The target is a protein kinase domain-containing protein from Clostridium.

Target sequence: MNNSNSYYSYLYSLTNKEIEKKYKLLGEGISRKVYDLKNGLVLKLAKGQEGYYQNSVEYYVFSKANHKYLKYLCPILCFTPKLIIMKKARPLTKTVKDEYIDIKKIRSEKSALYDLKTLTRDFMLFYEDIISTSSWGELDHKNVLIDYGCTSEHGDLYYNWLFSFYYPFNIGASPSPPSPTPQR

Starting minibinder sequence: NRVNFLDDGKDSRQVDFHQLTLKVFRDADSETREKIFEIMEKAKEAFKSNDEEKIAEAYEELQEIKQ

This is the structural model for those sequences.
Amino acid sequence: MNNSNSYYSYLYSLTNKEIEKKYKLLGEGISRKVYDLKNGLVLKLAKGQEGYYQNSVEYYVFSKANHKYLKYLCPILCFTPKLIIMKKARPLTKTVKDEYIDIKKIRSEKSALYDLKTLTRDFMLFYEDIISTSSWGELDHKNVLIDYGCTSEHGDLYYNWLFSFYYPFNIGASPSPPSPTPQR
Amino acid sequence: NRVNFLDDGKDSRQVDFHQLTLKVFRDADSETREKIFEIMEKAKEAFKSNDEEKIAEAYEELQEIKQ
């Protein structure tokens, strides 16, 4: 039976060693490791508190963003602070070598620059991370954000408070953005 | 399909309160953020105890800060 809840429960039951043995590592950054689930999905594994924080911010953004911005976000299918299950996108770094993207070149909407600046401000994300090439990937012939868990200084204060409602322990981390983790 | 694992069983008033807080907090200066943080901490206890009067007071305090 291919029940999505059953499959996600199975993934959440795995230890870090089991994940590492079963799945190919696609990329590793300061805060997270990304594994290929071989079914069109990736698993983003938090390495510590900063990873828990970024996973939680990504989940919050995806869950709460106005529907008109969802087209820019790689979809999250399941979440705990330790593990995000996300659709697998082809990293934009495989075709764009510049450190930063040109939003007008990677998205066709006339409003794309305004939309991304608005999304960034509304969720107090770190804009330099949003325009990093490593934060983007191709999914279904469109470029989408695959890393959107880095926050500004103001965001750090807000999200640490917000997450204290959901978790008994502080999962907040440094206000400095971690290096983006490329998906391979 | 947005999977909302953490929202399962959550109080809708708490979700609404968090949304109002986000709007007010993102535009506030540092002094105002300290006041908002105090309201947020009081609200956390009010939601834990299901104290409707204190929840309503926290909403009112946030609304007064909102521009």

All structures and effects on binding described here are computed predictions, and none has been measured.

## Mutant 1: Met40Glu

Met40Glu leaves the design a weaker predicted binder. In the starting design, Met40 of the binder's second helix rests against the target's Trp161, whereas the mutant cannot be placed on the target with confidence. A flexible, nonpolar methionine suits an indole ring, and a carboxylate there would probably lose water without gaining a charged partner. The starting design remains the current lead.

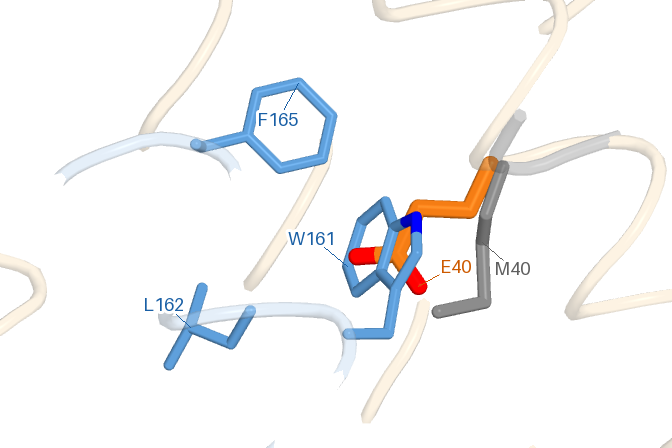
Met40Glu, laid onto the earlier design's pose, is shown with the old side chain in gray, the new one in orange and target residues Trp161, Leu162 and Phe165 in blue. Dashes in these pictures mark polar contacts in a single prediction; a bond that most other predictions lack is treated as absent in the text.

## Mutant 2: Arg26His

Introduced into the binder, Arg26His gives a predicted affinity that is compromised. Arg26, in the binder's first helix, lies along the target's Asp122 and Met124 and forms a salt bridge with Asp122. With histidine, no reliable binding mode emerges. This shorter, mostly uncharged ring probably cannot reproduce arginine's reach and charge, and the substitution is discarded.

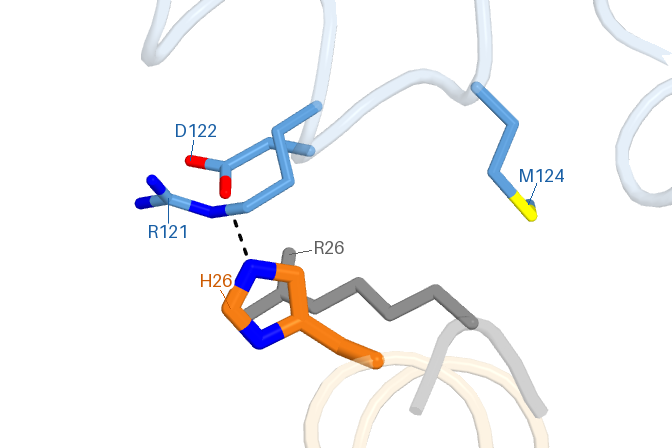
Arg26His is shown near target residues Arg121, Asp122 and Met124.

## Mutant 3: Arg26Glu

Arg26Glu is predicted to be unfavorable for binding. The modelled complex becomes uncertain, so no contacts can be assigned in place of those arginine makes with the target's Asp122 and Met124. Reversing the charge would set a carboxylate beside Asp122, plausibly turning attraction into repulsion. Arg26 is retained.

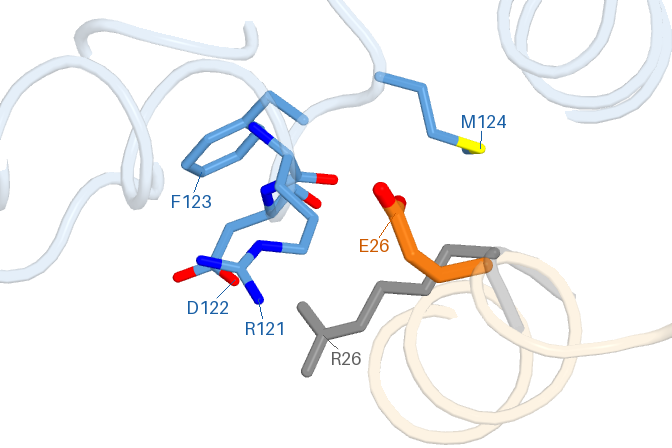
Arg26Glu is laid onto the earlier design's pose beside target residues Arg121, Asp122, Phe123 and Met124.

## Mutant 4: Thr21Phe

Thr21Phe leaves the minibinder with weaker computed binding. Thr21, in the first helix, sits against the target's Tyr158 and Trp161, and the mutant has no dependable position on the target. Although aromatic neighbors might seem to invite another ring, the space beside them may admit only a compact side chain. The current lead is unchanged.

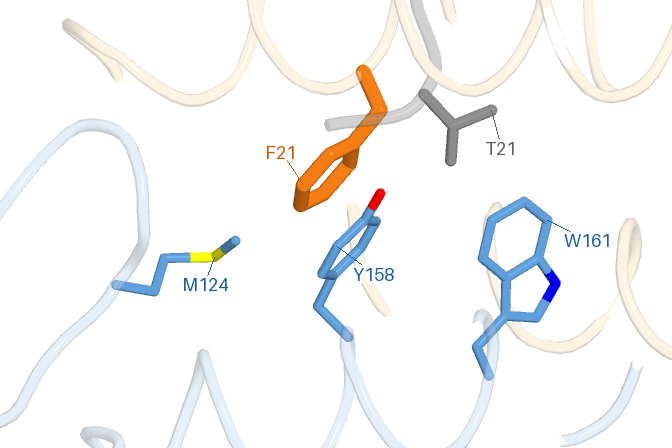
Thr21Phe is shown with target residues Met124, Tyr158 and Trp161.

## Mutant 5: Arg26Trp

With Arg26Trp in the binder, the expected affinity is reduced. Arginine's contacts with the target's Asp122 and Met124 give way to an ill-defined complex. Tryptophan offers ample nonpolar surface for a methionine, but it is rigid, broad and uncharged, which appears to be a poor exchange for a slender cationic chain. The substitution is not kept.

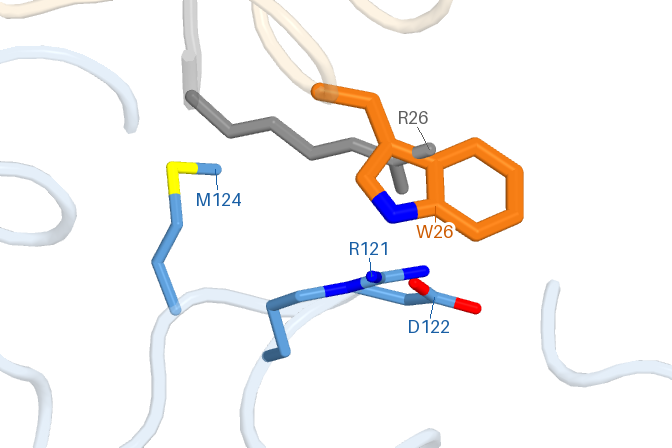
Arg26Trp is shown beside target residues Arg121, Asp122 and Met124.

## Mutant 6: Arg33Asp

Arg33Asp is unfavorable for modelled binding. From the second helix, Arg33 both leans on the target's His154 and forms a hydrogen bond with it. The mutant yields no trustworthy arrangement of the two proteins. Aspartate is probably too short to make either interaction, and it also reverses the local charge. Arg33 stays in the current lead.

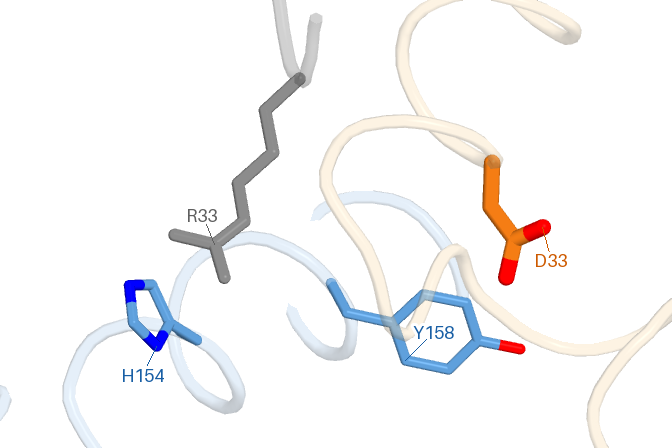
Arg33Asp is laid onto the earlier design's pose near target residues His154 and Tyr158.

## Mutant 7: Leu22Phe

Leu22Phe leaves the design a much stronger predicted binder. Leu22, in the first helix, contacts the target's Phe123 and Tyr158. Phenylalanine keeps these partners and extends to Tyr60 and Met124, suggesting that its larger, flat ring fills a hydrophobic pocket that leucine only partly occupies.

Elsewhere, the binder's Phe37 gains contact with the target's Leu157, while the binder's Arg26 loses its salt bridge to the target's Asp122. That ion pair is therefore not required for a favorable prediction. This mutant becomes the current lead.

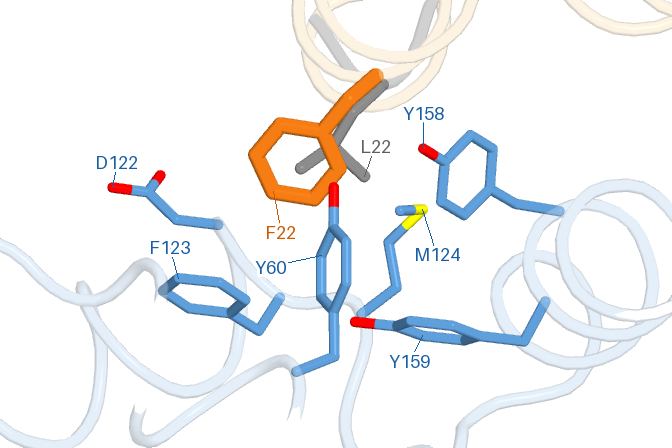
Leu22Phe is shown among target residues Tyr60, Asp122, Phe123, Met124, Tyr158 and Tyr159.

## Mutant 8: Phe25Lys

Introduced into the new lead, Phe25Lys gives a predicted affinity that is severely compromised. Phe25, about a helical turn from the binder's Phe22, nestles against the target's Met124, His154 and Tyr158. With lysine, the binding mode is unresolved. The likely cause is the loss of a broad aromatic face, compounded by placing a charge in largely nonpolar surroundings. Phe25 is retained.

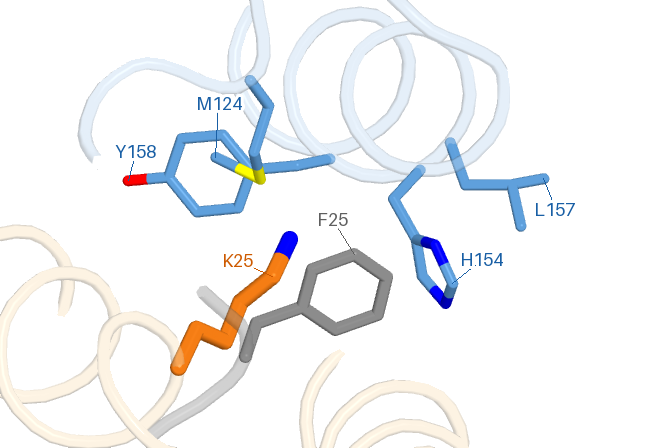
Phe25Lys is shown with target residues Met124, His154, Leu157 and Tyr158.

## Mutant 9: Asp7Ser

Asp7Ser is expected to be unfavorable for binding. Asp7, in the binder's N-terminal loop, forms a salt bridge with the target's Lys64, whereas serine makes no persistent contact with the target. The short, neutral side chain cannot supply the complementary charge, which probably accounts for the decline. The current lead keeps Asp7.

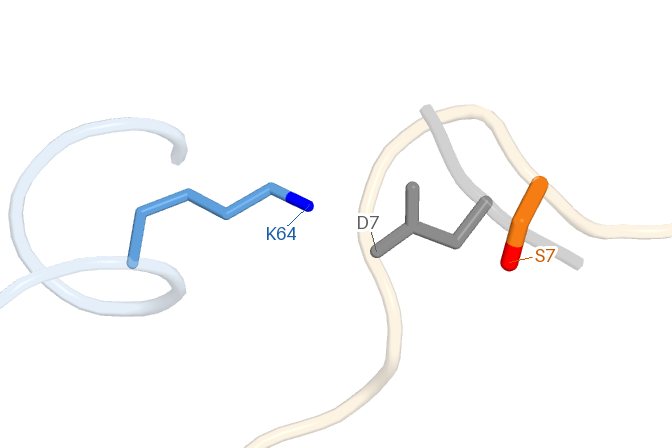
Asp7Ser is shown beside the target's Lys64.

## Mutant 10: Thr21Tyr

Thr21Tyr leaves the current lead a far weaker binder in the prediction. Threonine fits against the target's Tyr158 and Trp161, but the tyrosine mutant cannot be positioned reliably. Tyrosine retains a hydroxyl group and still fares poorly, as phenylalanine does in the starting design. Their shared bulk is the likeliest explanation, and Thr21 is kept.

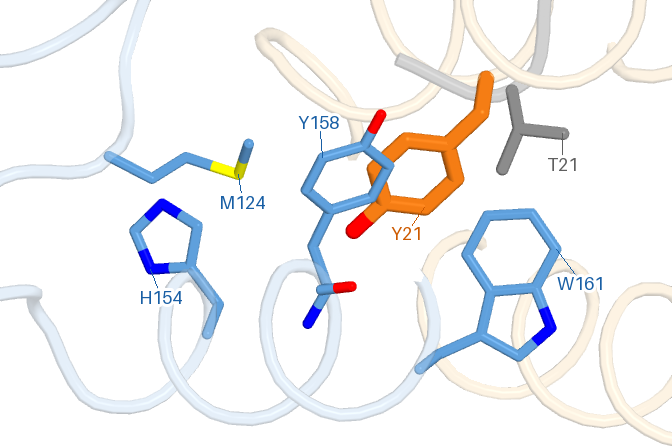
Thr21Tyr is laid onto the earlier design's pose with target residues Met124, His154, Tyr158 and Trp161.

## Mutant 11: Leu6Glu

Placed in the binder, Leu6Glu gives a lower computed affinity. Leu6, in the N-terminal loop, lies against the target's Tyr59 and Tyr166. Glutamate gives up these contacts and instead forms a salt bridge with the target's Lys64. An ion pair that must compete with water apparently does not repay the lost hydrophobic contact, and the substitution is dropped.

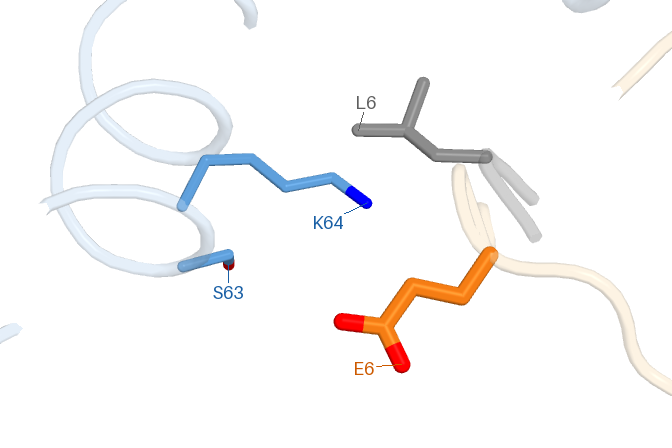
Leu6Glu is shown near target residues Ser63 and Lys64, with the old binder laid onto the new pose.

## Mutant 12: Phe5Pro

Phe5Pro is unfavorable for predicted binding. In the current lead, Phe5 of the N-terminal loop rests on the target's Phe79 and Tyr166, whereas proline only grazes Tyr59, Phe79 and Tyr167. Its small ring probably cannot reach far enough into this aromatic patch, and its constrained backbone may also reshape the loop. Phe5 is retained.

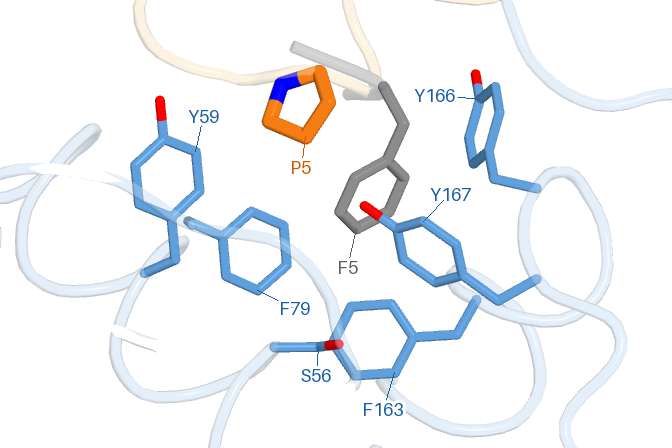
Phe5Pro is shown with target residues Ser56, Tyr59, Phe79, Phe163, Tyr166 and Tyr167.

## Mutant 13: Phe22Pro

Phe22Pro leaves the design a much weaker modelled binder. Phe22 engages the target's Tyr60, Phe123, Met124 and Tyr158, and no credible complex is obtained with proline. The substitution would largely empty the pocket and, because proline lacks a backbone amide hydrogen, may distort the first helix as well. The current lead keeps Phe22.

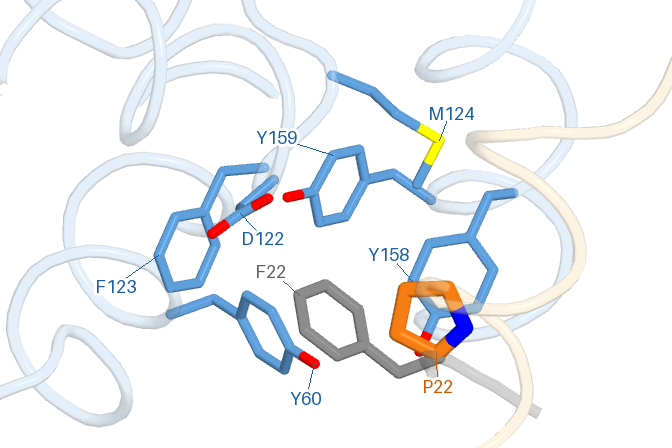
Phe22Pro is shown among target residues Tyr60, Asp122, Phe123, Met124, Tyr158 and Tyr159.

## Mutant 14: Phe25Trp

Introduced into the binder, Phe25Trp gives a predicted affinity that is improved. Tryptophan preserves phenylalanine's contacts with the target's Met124, His154 and Tyr158, also reaches Leu157, and forms a hydrogen bond to the backbone of His154. The indole seems to suit this site by combining a wider aromatic surface with an NH donor that phenylalanine lacks. This mutant, carrying Leu22Phe + Phe25Trp, becomes the current lead.

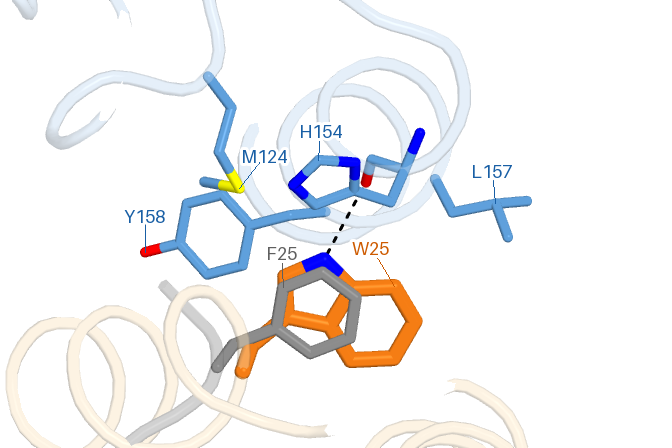
Phe25Trp is shown with target residues Met124, His154, Leu157 and Tyr158.

## Mutant 15: Asp11Ser

Asp11Ser is essentially neutral for computed binding. Neither aspartate nor serine at this loop position makes a lasting contact with the target, consistent with the charge mattering little here. The binder's Leu6 loses its contact with the target's Tyr59, at no evident cost. The substitution is not carried forward.

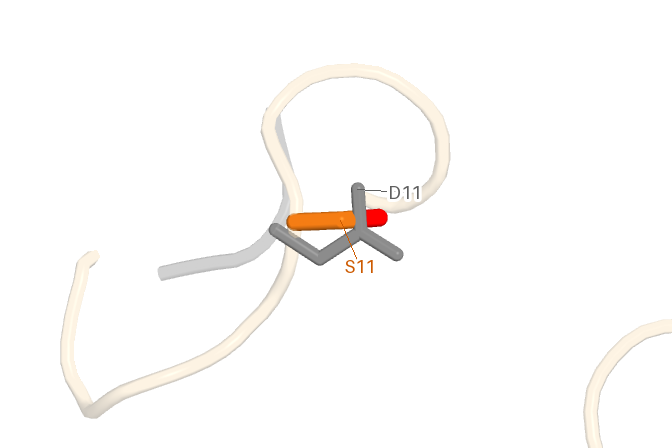
Asp11Ser is shown with no target residue close enough to be drawn.

## Mutant 16: Val3Ala

Val3Ala leaves the design about as good a predicted binder as before. Val3, near the start of the N-terminal loop, only brushes the target's Phe79 and Pro81, and alanine has no stable contact, so the trimmed methyl groups probably contribute little. The contact between the binder's Leu6 and the target's Tyr59 again disappears without apparent penalty. The current lead is unchanged.

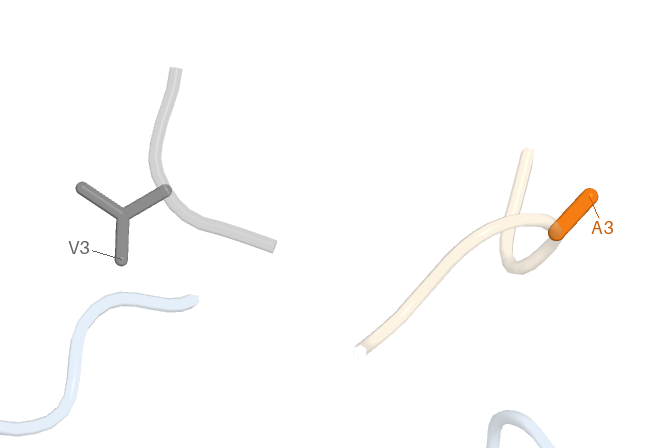
Val3Ala is shown with the old binder laid onto the new pose and no target residue near enough to be drawn.

## Mutant 17: Arg26Tyr

In the current lead, Arg26Tyr gives an expected affinity that is sharply reduced. Arg26 still lies along the target's Asp122 and Met124, while the tyrosine mutant has no well-defined placement. Because the salt bridge is already absent, its loss cannot explain this result. The poor showing of histidine, glutamate, tryptophan and tyrosine alike suggests a preference for arginine's length, flexibility and positive charge, although the contacts do not establish which matters most. Arg26 is retained.

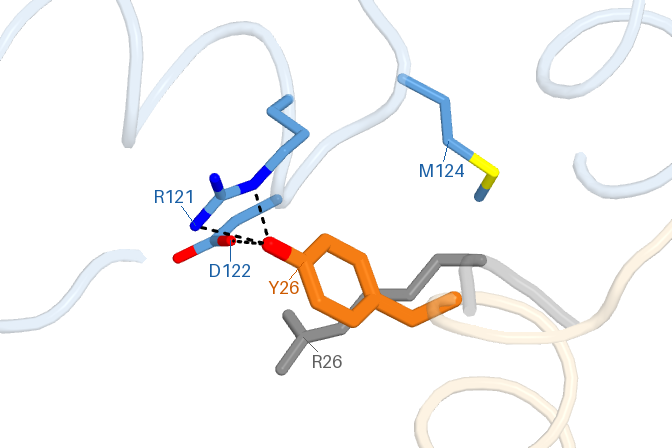
Arg26Tyr is shown beside target residues Arg121, Asp122 and Met124.

## Final design

The best design carries Leu22Phe + Phe25Trp. It is predicted to bind far better than the starting design, and its interface is modelled with confidence.

Final sequence: NRVNFLDDGKDSRQVDFHQLTFKVWRDADSETREKIFEIMEKAKEAFKSNDEEKIAEAYEELQEIKQ

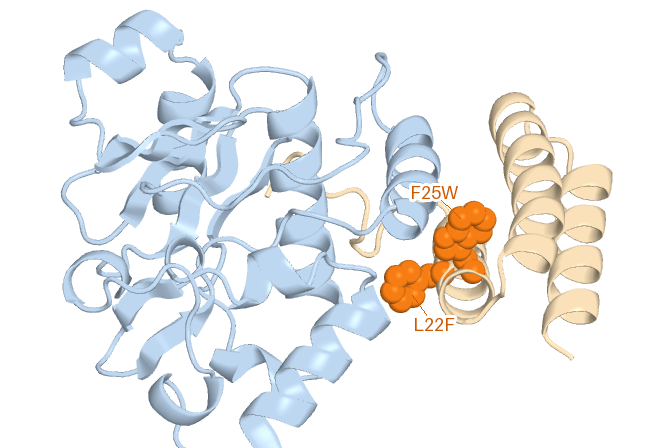
The final complex is shown with the target in pale blue, the binder in pale orange and the side chains that differ from the start as orange spheres.

## What the target favors

The predictions favor a binder whose first helix presents aromatic side chains to the hydrophobic surface around the target's Met124 and Tyr158. Binder position 22 is best served by phenylalanine, which also reaches the target's Tyr60 and Phe123. Position 25 favors tryptophan, with its added hydrogen bond to the target's His154 backbone. Bulk is not favored everywhere, as position 21 does better with compact threonine against the target's Tyr158 and Trp161.

Around this core, the models favor arginine at binder position 26, along the target's Asp122 and Met124, and at position 33, against the target's His154. Nonpolar methionine at position 40 suits the target's Trp161. The binder's Phe17, His18, Lys44 and Phe47 also meet the target between Tyr158 and Tyr166, but their preferences are untested.

In the binder's N-terminal loop, the predictions favor aromatic Phe5 and hydrophobic Leu6 against the patch around the target's Tyr59. Aspartate outperforms serine at position 7, although its salt bridge is not among the final design's contacts. Positions 3 and 11 tolerate the smaller residues tried.

The predictions argue against aromatic rings at binder positions 21 and 26, acidic residues at 6, 26, 33 and 40, lysine at 25, and proline at 5 and 22.